The target is a thiol-disulfide oxidoreductase from Actinomycetes, and the binder is a nanobody.

Target sequence: MSGTLFFDGKCGMCTRSRDFLLKLNRTGELHTEPLQTPGTSERLGIPDSALMDAVRWLDSNGDVYAGAEAANAAVSAALGTRIPLTVYRIPGIRSLEDAVYRWVADHRYRLPGTTPYCESHPVSC

Starting nanobody: QLQLVESGGGLVQAGGSMRLSCAASRNIRNYVMGWHRQAPGKQRELVAKILEKSTLYADSVKGRFTISRDNTKNTVYLQMNSLKVEDTAVYYCAAADFDEDEDYWGQGTQVTVSS

Predicted structure:
Amino acid sequence: MSGTLFFDGKCGMCTRSRDFLLKLNRTGELHTEPLQTPGTSERLGIPDSALMDAVRWLDSNGDVYAGAEAANAAVSAALGTRIPLTVYRIPGIRSLEDAVYRWVADHRYRLPGTTPYCESHPVSC
Amino acid sequence: QLQLVESGGGLVQAGGSMRLSCAASRNIRNYVMGWHRQAPGKQRELVAKILEKSTLYADSVKGRFTISRDNTKNTVYLQMNSLKVEDTAVYYCAAADFDEDEDYWGQGTQVTVSS
Repeated sequence: MSGTLFFDGKCGMCTRSRDFLLKLNRTGELHTEPLQTPGTSERLGIPDSALMDAVRWLDSNGDVYAGAEAANAAVSAALGTRIPLTVYRIPGIRSLEDAVYRWVADHRYRLPGTTPYCESHPVSC
Repeated sequence: QLQLVESGGGLVQAGGSMRLSCAASRNIRNYVMGWHRQAPGKQRELVAKILEKSTLYADSVKGRFTISRDNTKNTVYLQMNSLKVEDTAVYYCAAADFDEDEDYWGQGTQVTVSS
């Protein structure tokens, strides 16, 4: 399961989470890009006004996932197992994870993290 | 690793045009390529970026500068038109690879715009 996780590169917590997932990346199938890269809105088919609302997952077939689903797809790719994504799709668990994800996303700039990706790698953003 | 060599800089009169080139040592198809500039006494600032066909420009250069790339020659261009004295700076070619988390910079080329 291969794909690209698009994350908020100006968010320190988001960068820390991305760094952690890459340490787990046993398969080499998890790739990442900041949402701030030129043309991302067009590549994902998401309006500029909504682009920063959630992380995105673009799979090898061209399908786009958002939010908690995208996070679980990225973990699944890093670990080489579909278990996280399959568990996410259980209706009660899906609702819980979507609610948790939304709260985290709404407060992401207040949560502890590391140096934002766009500060460390300004060429990418 | 990736080496970037700028060329094409020099002296030009205000209102003139100039094209900068950046030759890369290997295939640049999957890199974010860009130009940054640093005027005397100022911090380095973005001028333009390109990934595939998508471009982004600083507000100060929109409509005057055009970034383009030729993947067969591994070269990125910056066409600068309607040059102003404020455009005087050292222009740096830059590249980013998301998998290696590395930013690569060229040595820079001086562009001087005289009034």

The site joins the target's stretch from H31 to G39 with its C-terminal segment from Y117 to C125, and also takes in the helical residues R18 and R43. The nanobody's CDR2 lies mainly over target T37 and P38, while CDR3 covers target V123 and reaches to E33 and R18. Numbering is sequential along each chain and follows no antibody scheme.

All structures and binding effects described here are predictions, not experimental findings. Each mutant is compared with its parent, the best design up to that point.

As long as A96I is included, the binder is predicted to underperform the parent. This CDR3 alanine rests against target V123 and S124, whereas the mutant cannot be placed reliably on the target. A branched side chain may be too bulky for so close an approach.

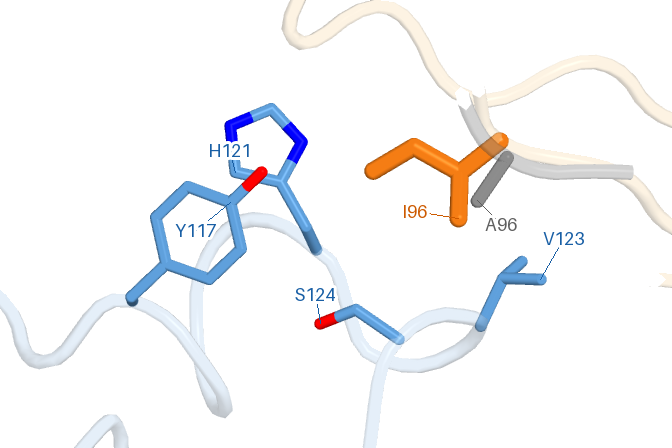
A96I beside target V123 and S124, with the old side chain in gray, the new one in orange and target residues in blue. Here and below, any dashes link polar atoms that lie close in one sampled model; the description keeps to bonds found in a majority of the models.

With L51Y in place, the binder is expected to outperform the parent. The CDR2 leucine touches only target T37. Tyrosine keeps that contact, extends to E33 and R43, and hydrogen-bonds to E33. A ring tipped with a hydroxyl seems well suited to this polar patch, and the mutation is carried forward.

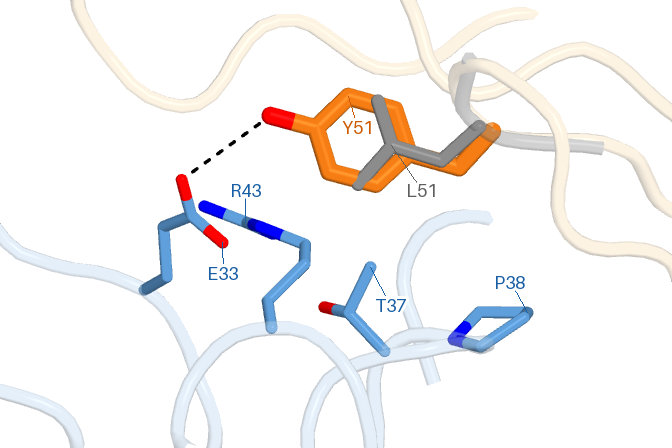
L51Y with target E33, T37 and R43.

The E52Y mutant shows essentially unchanged binding in the prediction. In CDR2, E52 forms a salt bridge with target R43, while tyrosine finds no lasting partner. The ion pair apparently adds little, perhaps because water competes for both charges. The parent keeps E52.

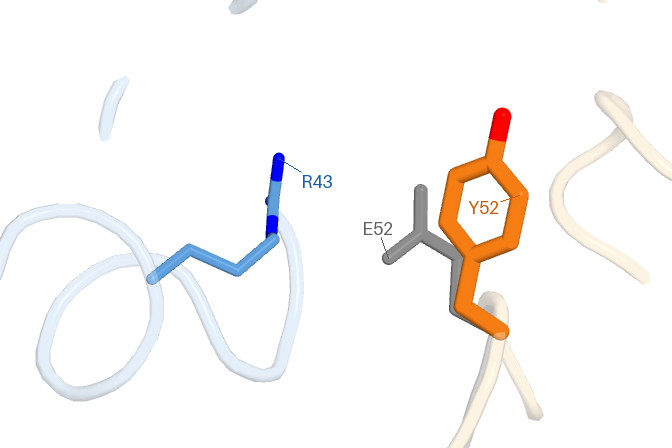
E52Y with target R43.

For the S54L mutant, predicted binding deteriorates sharply. The small CDR2 serine lies against target P38, but leucine meets G39 and R43 instead. The longer side chain probably cannot fit beside the proline ring.

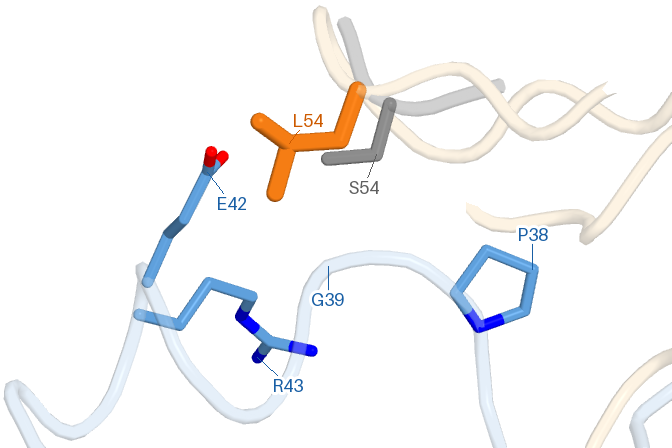
S54L with target P38, G39 and R43.

In computed binding, the D101S mutant is impaired. The CDR3 aspartate pairs with target R18, hydrogen-bonds to Y117 and leans on H121. Serine retains only a backbone hydrogen bond to H121, which suggests that the carboxylate supplies much of this position's value.

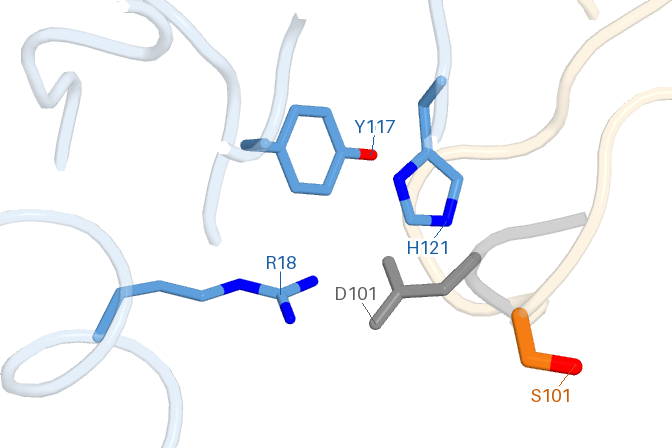
D101S with target R18, Y117 and H121.

As long as it carries A95L, the binder is expected to trail the parent. Either residue at this CDR3 position only grazes target V123, but contacts shift elsewhere. Binder V32 gains contact with V123, and binder F98 a backbone hydrogen bond to R18. Meanwhile, binder L56 leaves target P38, and D101 loses target R18 and Y117. The added bulk may act indirectly, by altering how the loops sit.

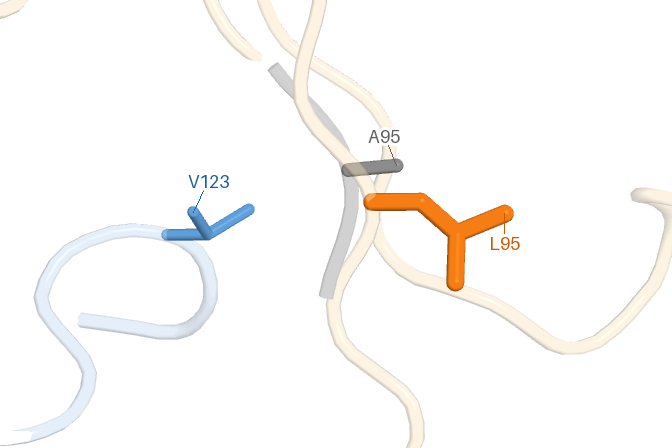
A95L with target V123.

With D103S in place, the binder is predicted to underperform the parent. The aspartate, in CDR3, lies against target H121 and V123 and hydrogen-bonds to the V123 backbone. Serine merely brushes both residues and is presumably too short to hold this segment.

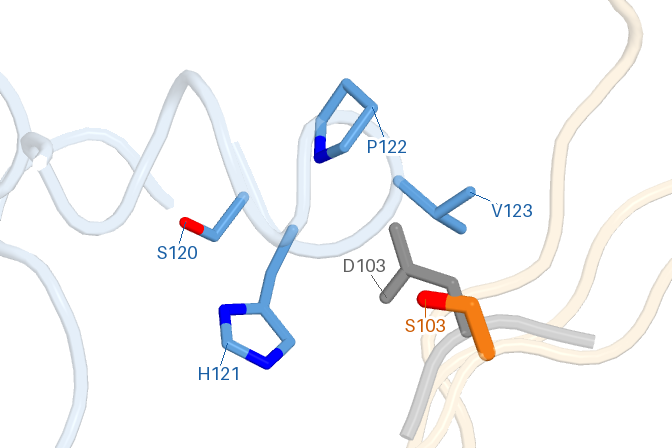
D103S with target H121 and V123.

The mutant combining A95M, F98K and D103L shows far poorer predicted binding. No dependable model of the complex emerges. In the parent, the F98 ring spreads over target E33, P34, T37 and S124, a role that a flexible, charged lysine is unlikely to fill. Leucine also lacks the hydrogen-bonding group of D103, and position 95 is enlarged, so no single mutation can be blamed.

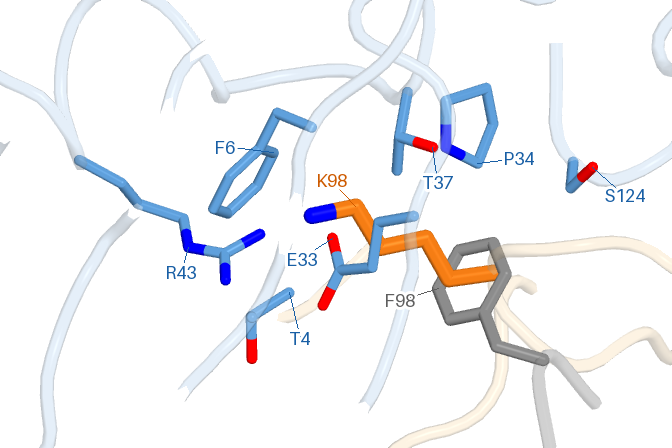
F98K laid onto the parent's pose, with target E33, P34, T37 and S124.

For the D101Y mutant, binding is expected to deteriorate greatly. Like serine, tyrosine keeps the backbone hydrogen bond to target H121 but gives up R18 and Y117. A new contact between binder V32 and target V123 does not compensate. Accommodating a large ring may add to the cost of losing the charge.

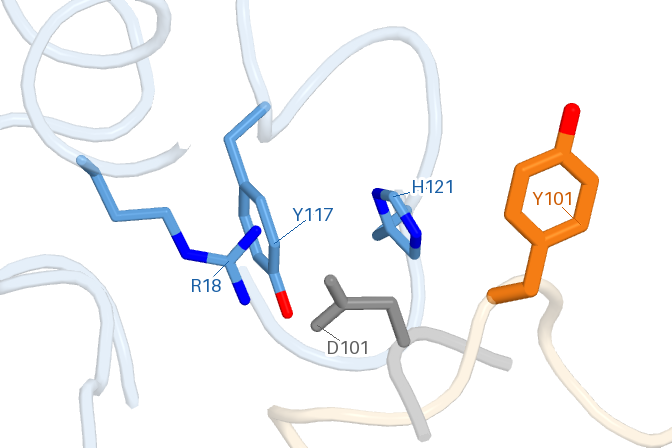
D101Y with target R18, Y117 and H121.

In modelled binding, the A95F mutant is impaired. Phenylalanine, like alanine, scarcely reaches target V123, and the contacts do not explain the decline.

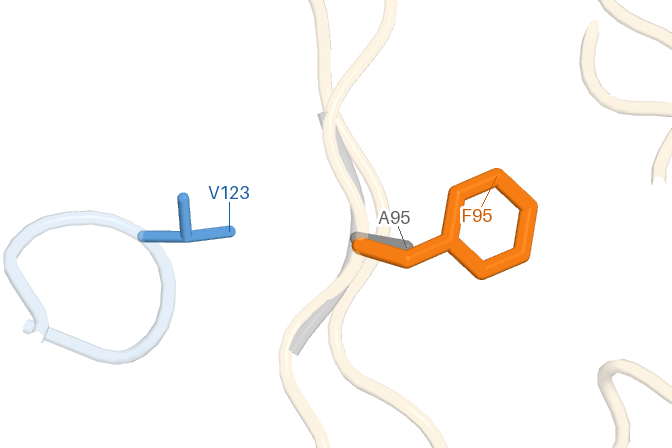
A95F with target V123.

With E52Q included, the binder is predicted to track the parent closely. Glutamine reduces the salt bridge with target R43 to a glancing contact. As with tyrosine, the charge appears dispensable, but removing it brings no gain and E52 stays.

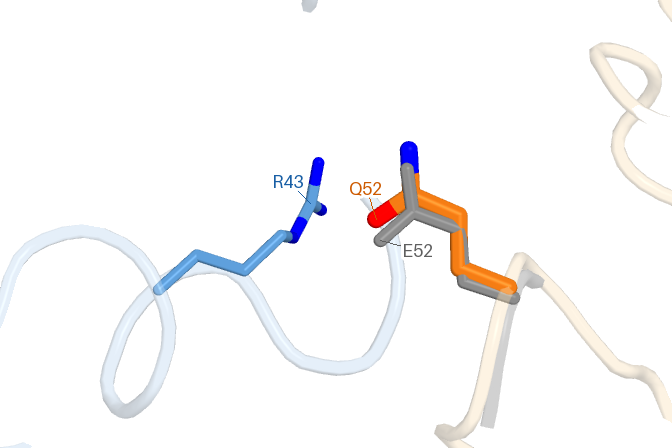
E52Q with target R43.

With Y51Q, S54R and A95W in place, the binder is expected to underperform the parent. Q51 hydrogen-bonds to target E33 and R43 but lacks the ring's packing, R54 moves from target P38 to R43, and W95 hardly meets V123. Binder K49 also loses its hydrogen bonds to the backbone of target V123 and C125, and F98 parts from target T37. The individual contributions cannot be separated.

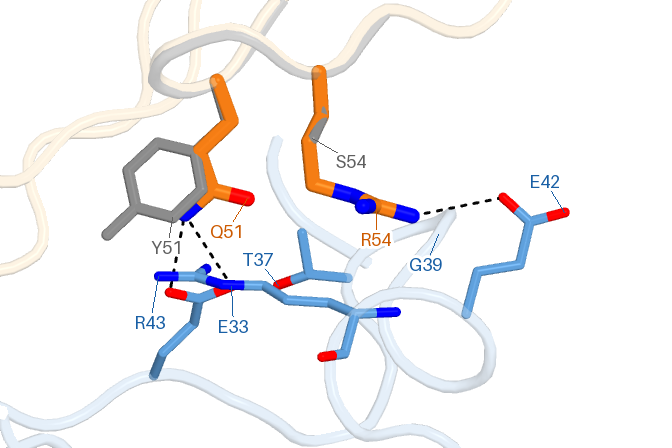
Y51Q and S54R with target E33, T37 and R43, the parent laid onto the mutant's pose.

The S54M mutant shows poorer computed binding. Methionine leaves target P38 for G39 and E42. The penalty is milder than with leucine, possibly because an unbranched chain adapts more easily, but both results point to a preference for a small residue.

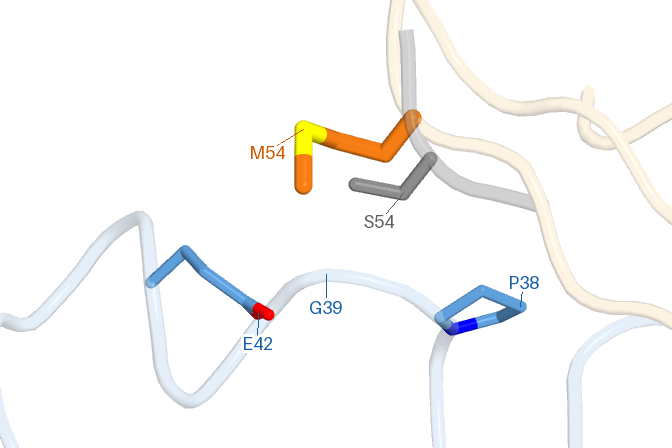
S54M with target P38, G39 and E42.

For the Y51I mutant, predicted binding deteriorates. Isoleucine sits against target T37 and P38, forfeiting the hydrogen bond to E33 and the packing against E33 and R43. Like the original leucine, it seems to lack the reach and polar tip that this patch rewards.

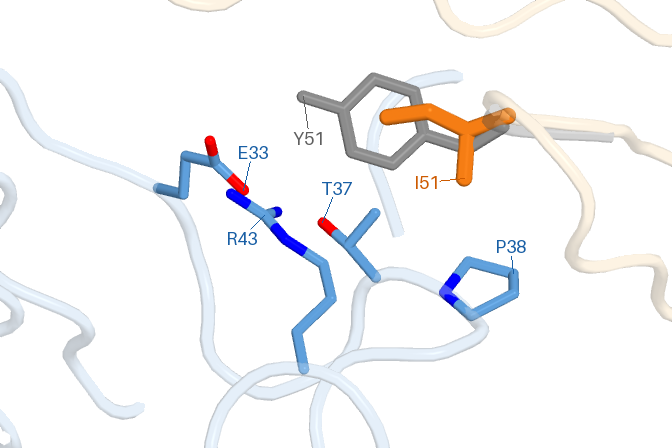
Y51I with target E33, T37, P38 and R43.

In predicted binding, the D101N mutant is impaired. Asparagine keeps the backbone hydrogen bond to target H121 and still hydrogen-bonds to R18, but the salt bridge, the bond to Y117 and the packing against H121 are gone. Because the amide is nearly the shape of aspartate, this is the clearest sign that the charge itself matters.

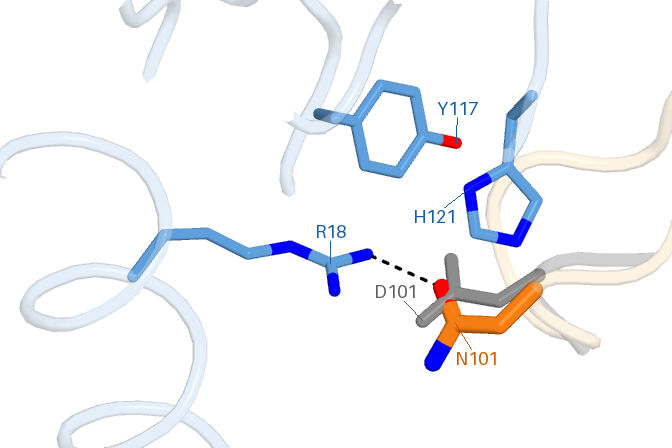
D101N with target R18, Y117 and H121.

As long as A94F is included, the binder is predicted to fall far behind the parent. At the base of CDR3, A94 nestles against target V123, as do binder A96 and framework W105. The mutant has no well-defined placement on the target, plausibly because the ring fills space that the valine needs.

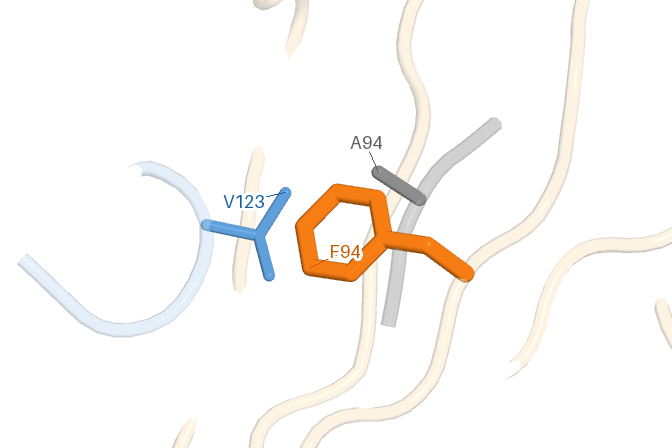
A94F with target V123.

With K49M in place, the binder is expected to outperform the parent. The CDR2 lysine touches target P38 and hydrogen-bonds to the backbone of V123 and C125. Methionine gives up those bonds, keeps P38 and adds packing against S124. Elsewhere, binder D99 regains a hydrogen bond to target H31 seen in the starting design, while D101 loses its bond to target Y117. Burying a lysine's charge may cost more than its hydrogen bonds repay, a cost that a neutral chain of similar length avoids. This mutant becomes the parent.

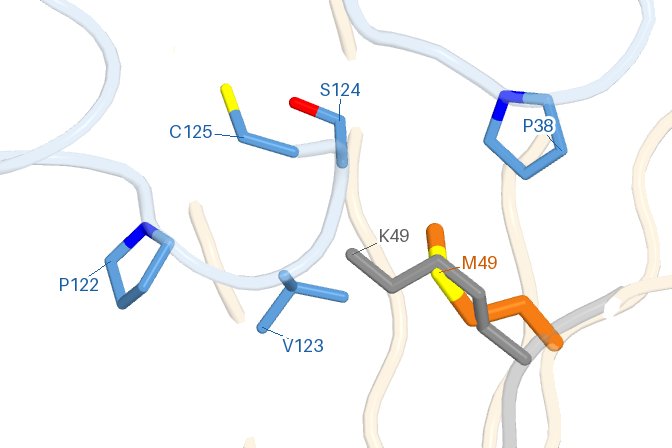
K49M with target P38, V123, S124 and C125.

The mutant combining S54A, L56R and D99E shows better predicted binding. A54 stays against target P38, and E99 in CDR3 preserves the hydrogen bond to target H31. In CDR2, R56 keeps the leucine's contact with P38 and adds hydrogen bonds to the target backbone at Q36 and C125, as befits a long chain ending in a guanidinium group. Those bonds are a plausible source of the gain, but none of the mutations is tested alone. All three are carried forward.

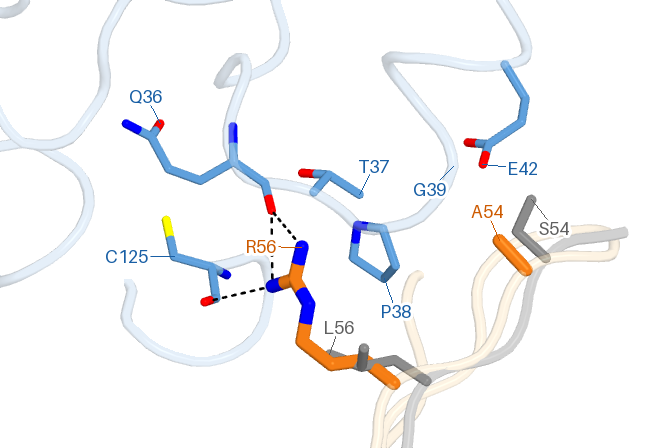
L56R and S54A with target Q36, P38 and C125.

For the mutant combining V32I, A54F and R56Y, modelled binding deteriorates. In CDR1, V32 rests on target S124, whereas isoleucine only skims T37 and S124. F54 trades target P38 for R43, and Y56 keeps P38 without the arginine's hydrogen bonds. Binder M49 also loses target S124 and C125, and A96 loses S124. The hold on the target's C-terminus appears to loosen, though the cause cannot be assigned to one mutation.

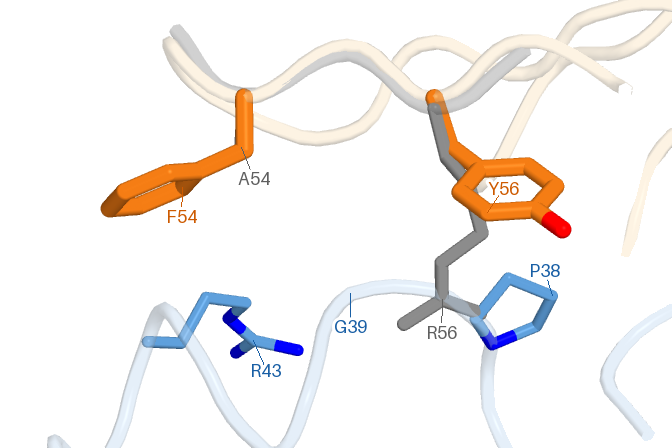
R56Y and A54F with target P38, G39 and R43, the parent laid onto the mutant's pose.

The best design overall carries K49M, L51Y, S54A, L56R and D99E. It is predicted to bind far better than the starting nanobody, and its interface is modelled with confidence.

Final nanobody: QLQLVESGGGLVQAGGSMRLSCAASRNIRNYVMGWHRQAPGKQRELVAMIYEKATRYADSVKGRFTISRDNTKNTVYLQMNSLKVEDTAVYYCAAADFEEDEDYWGQGTQVTVSS

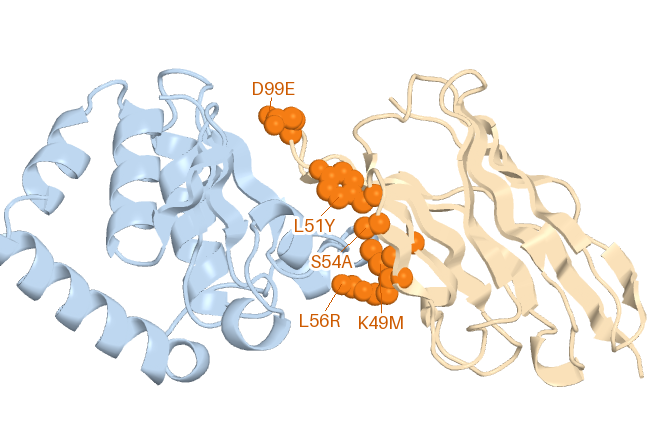
The final complex, with the target in pale blue, the binder in pale orange and side chains that differ from the start as orange spheres.

The predictions favor a binder that fits closely around target P38 and V123 and makes polar contacts nearby. In CDR2, they prefer tyrosine at 51, which both packs and hydrogen-bonds to target E33, and methionine over lysine at 49. The best combination also has a small residue at 54 beside P38 and an arginine at 56 reaching the target backbone. Position 52 tolerates the loss of its charge.

In CDR3, the predictions favor alanines at 94 and 96 against target V123, aspartate at 101 opposite R18, and aspartate at 103 against H121 and V123. The best design also retains the broad aromatic contact of F98 and an acidic residue at 99 facing target H31. The changes to avoid are added bulk at binder positions 54, 94, 95 and 96, an aliphatic residue at 51, and removal of the carboxylate at 101 or 103.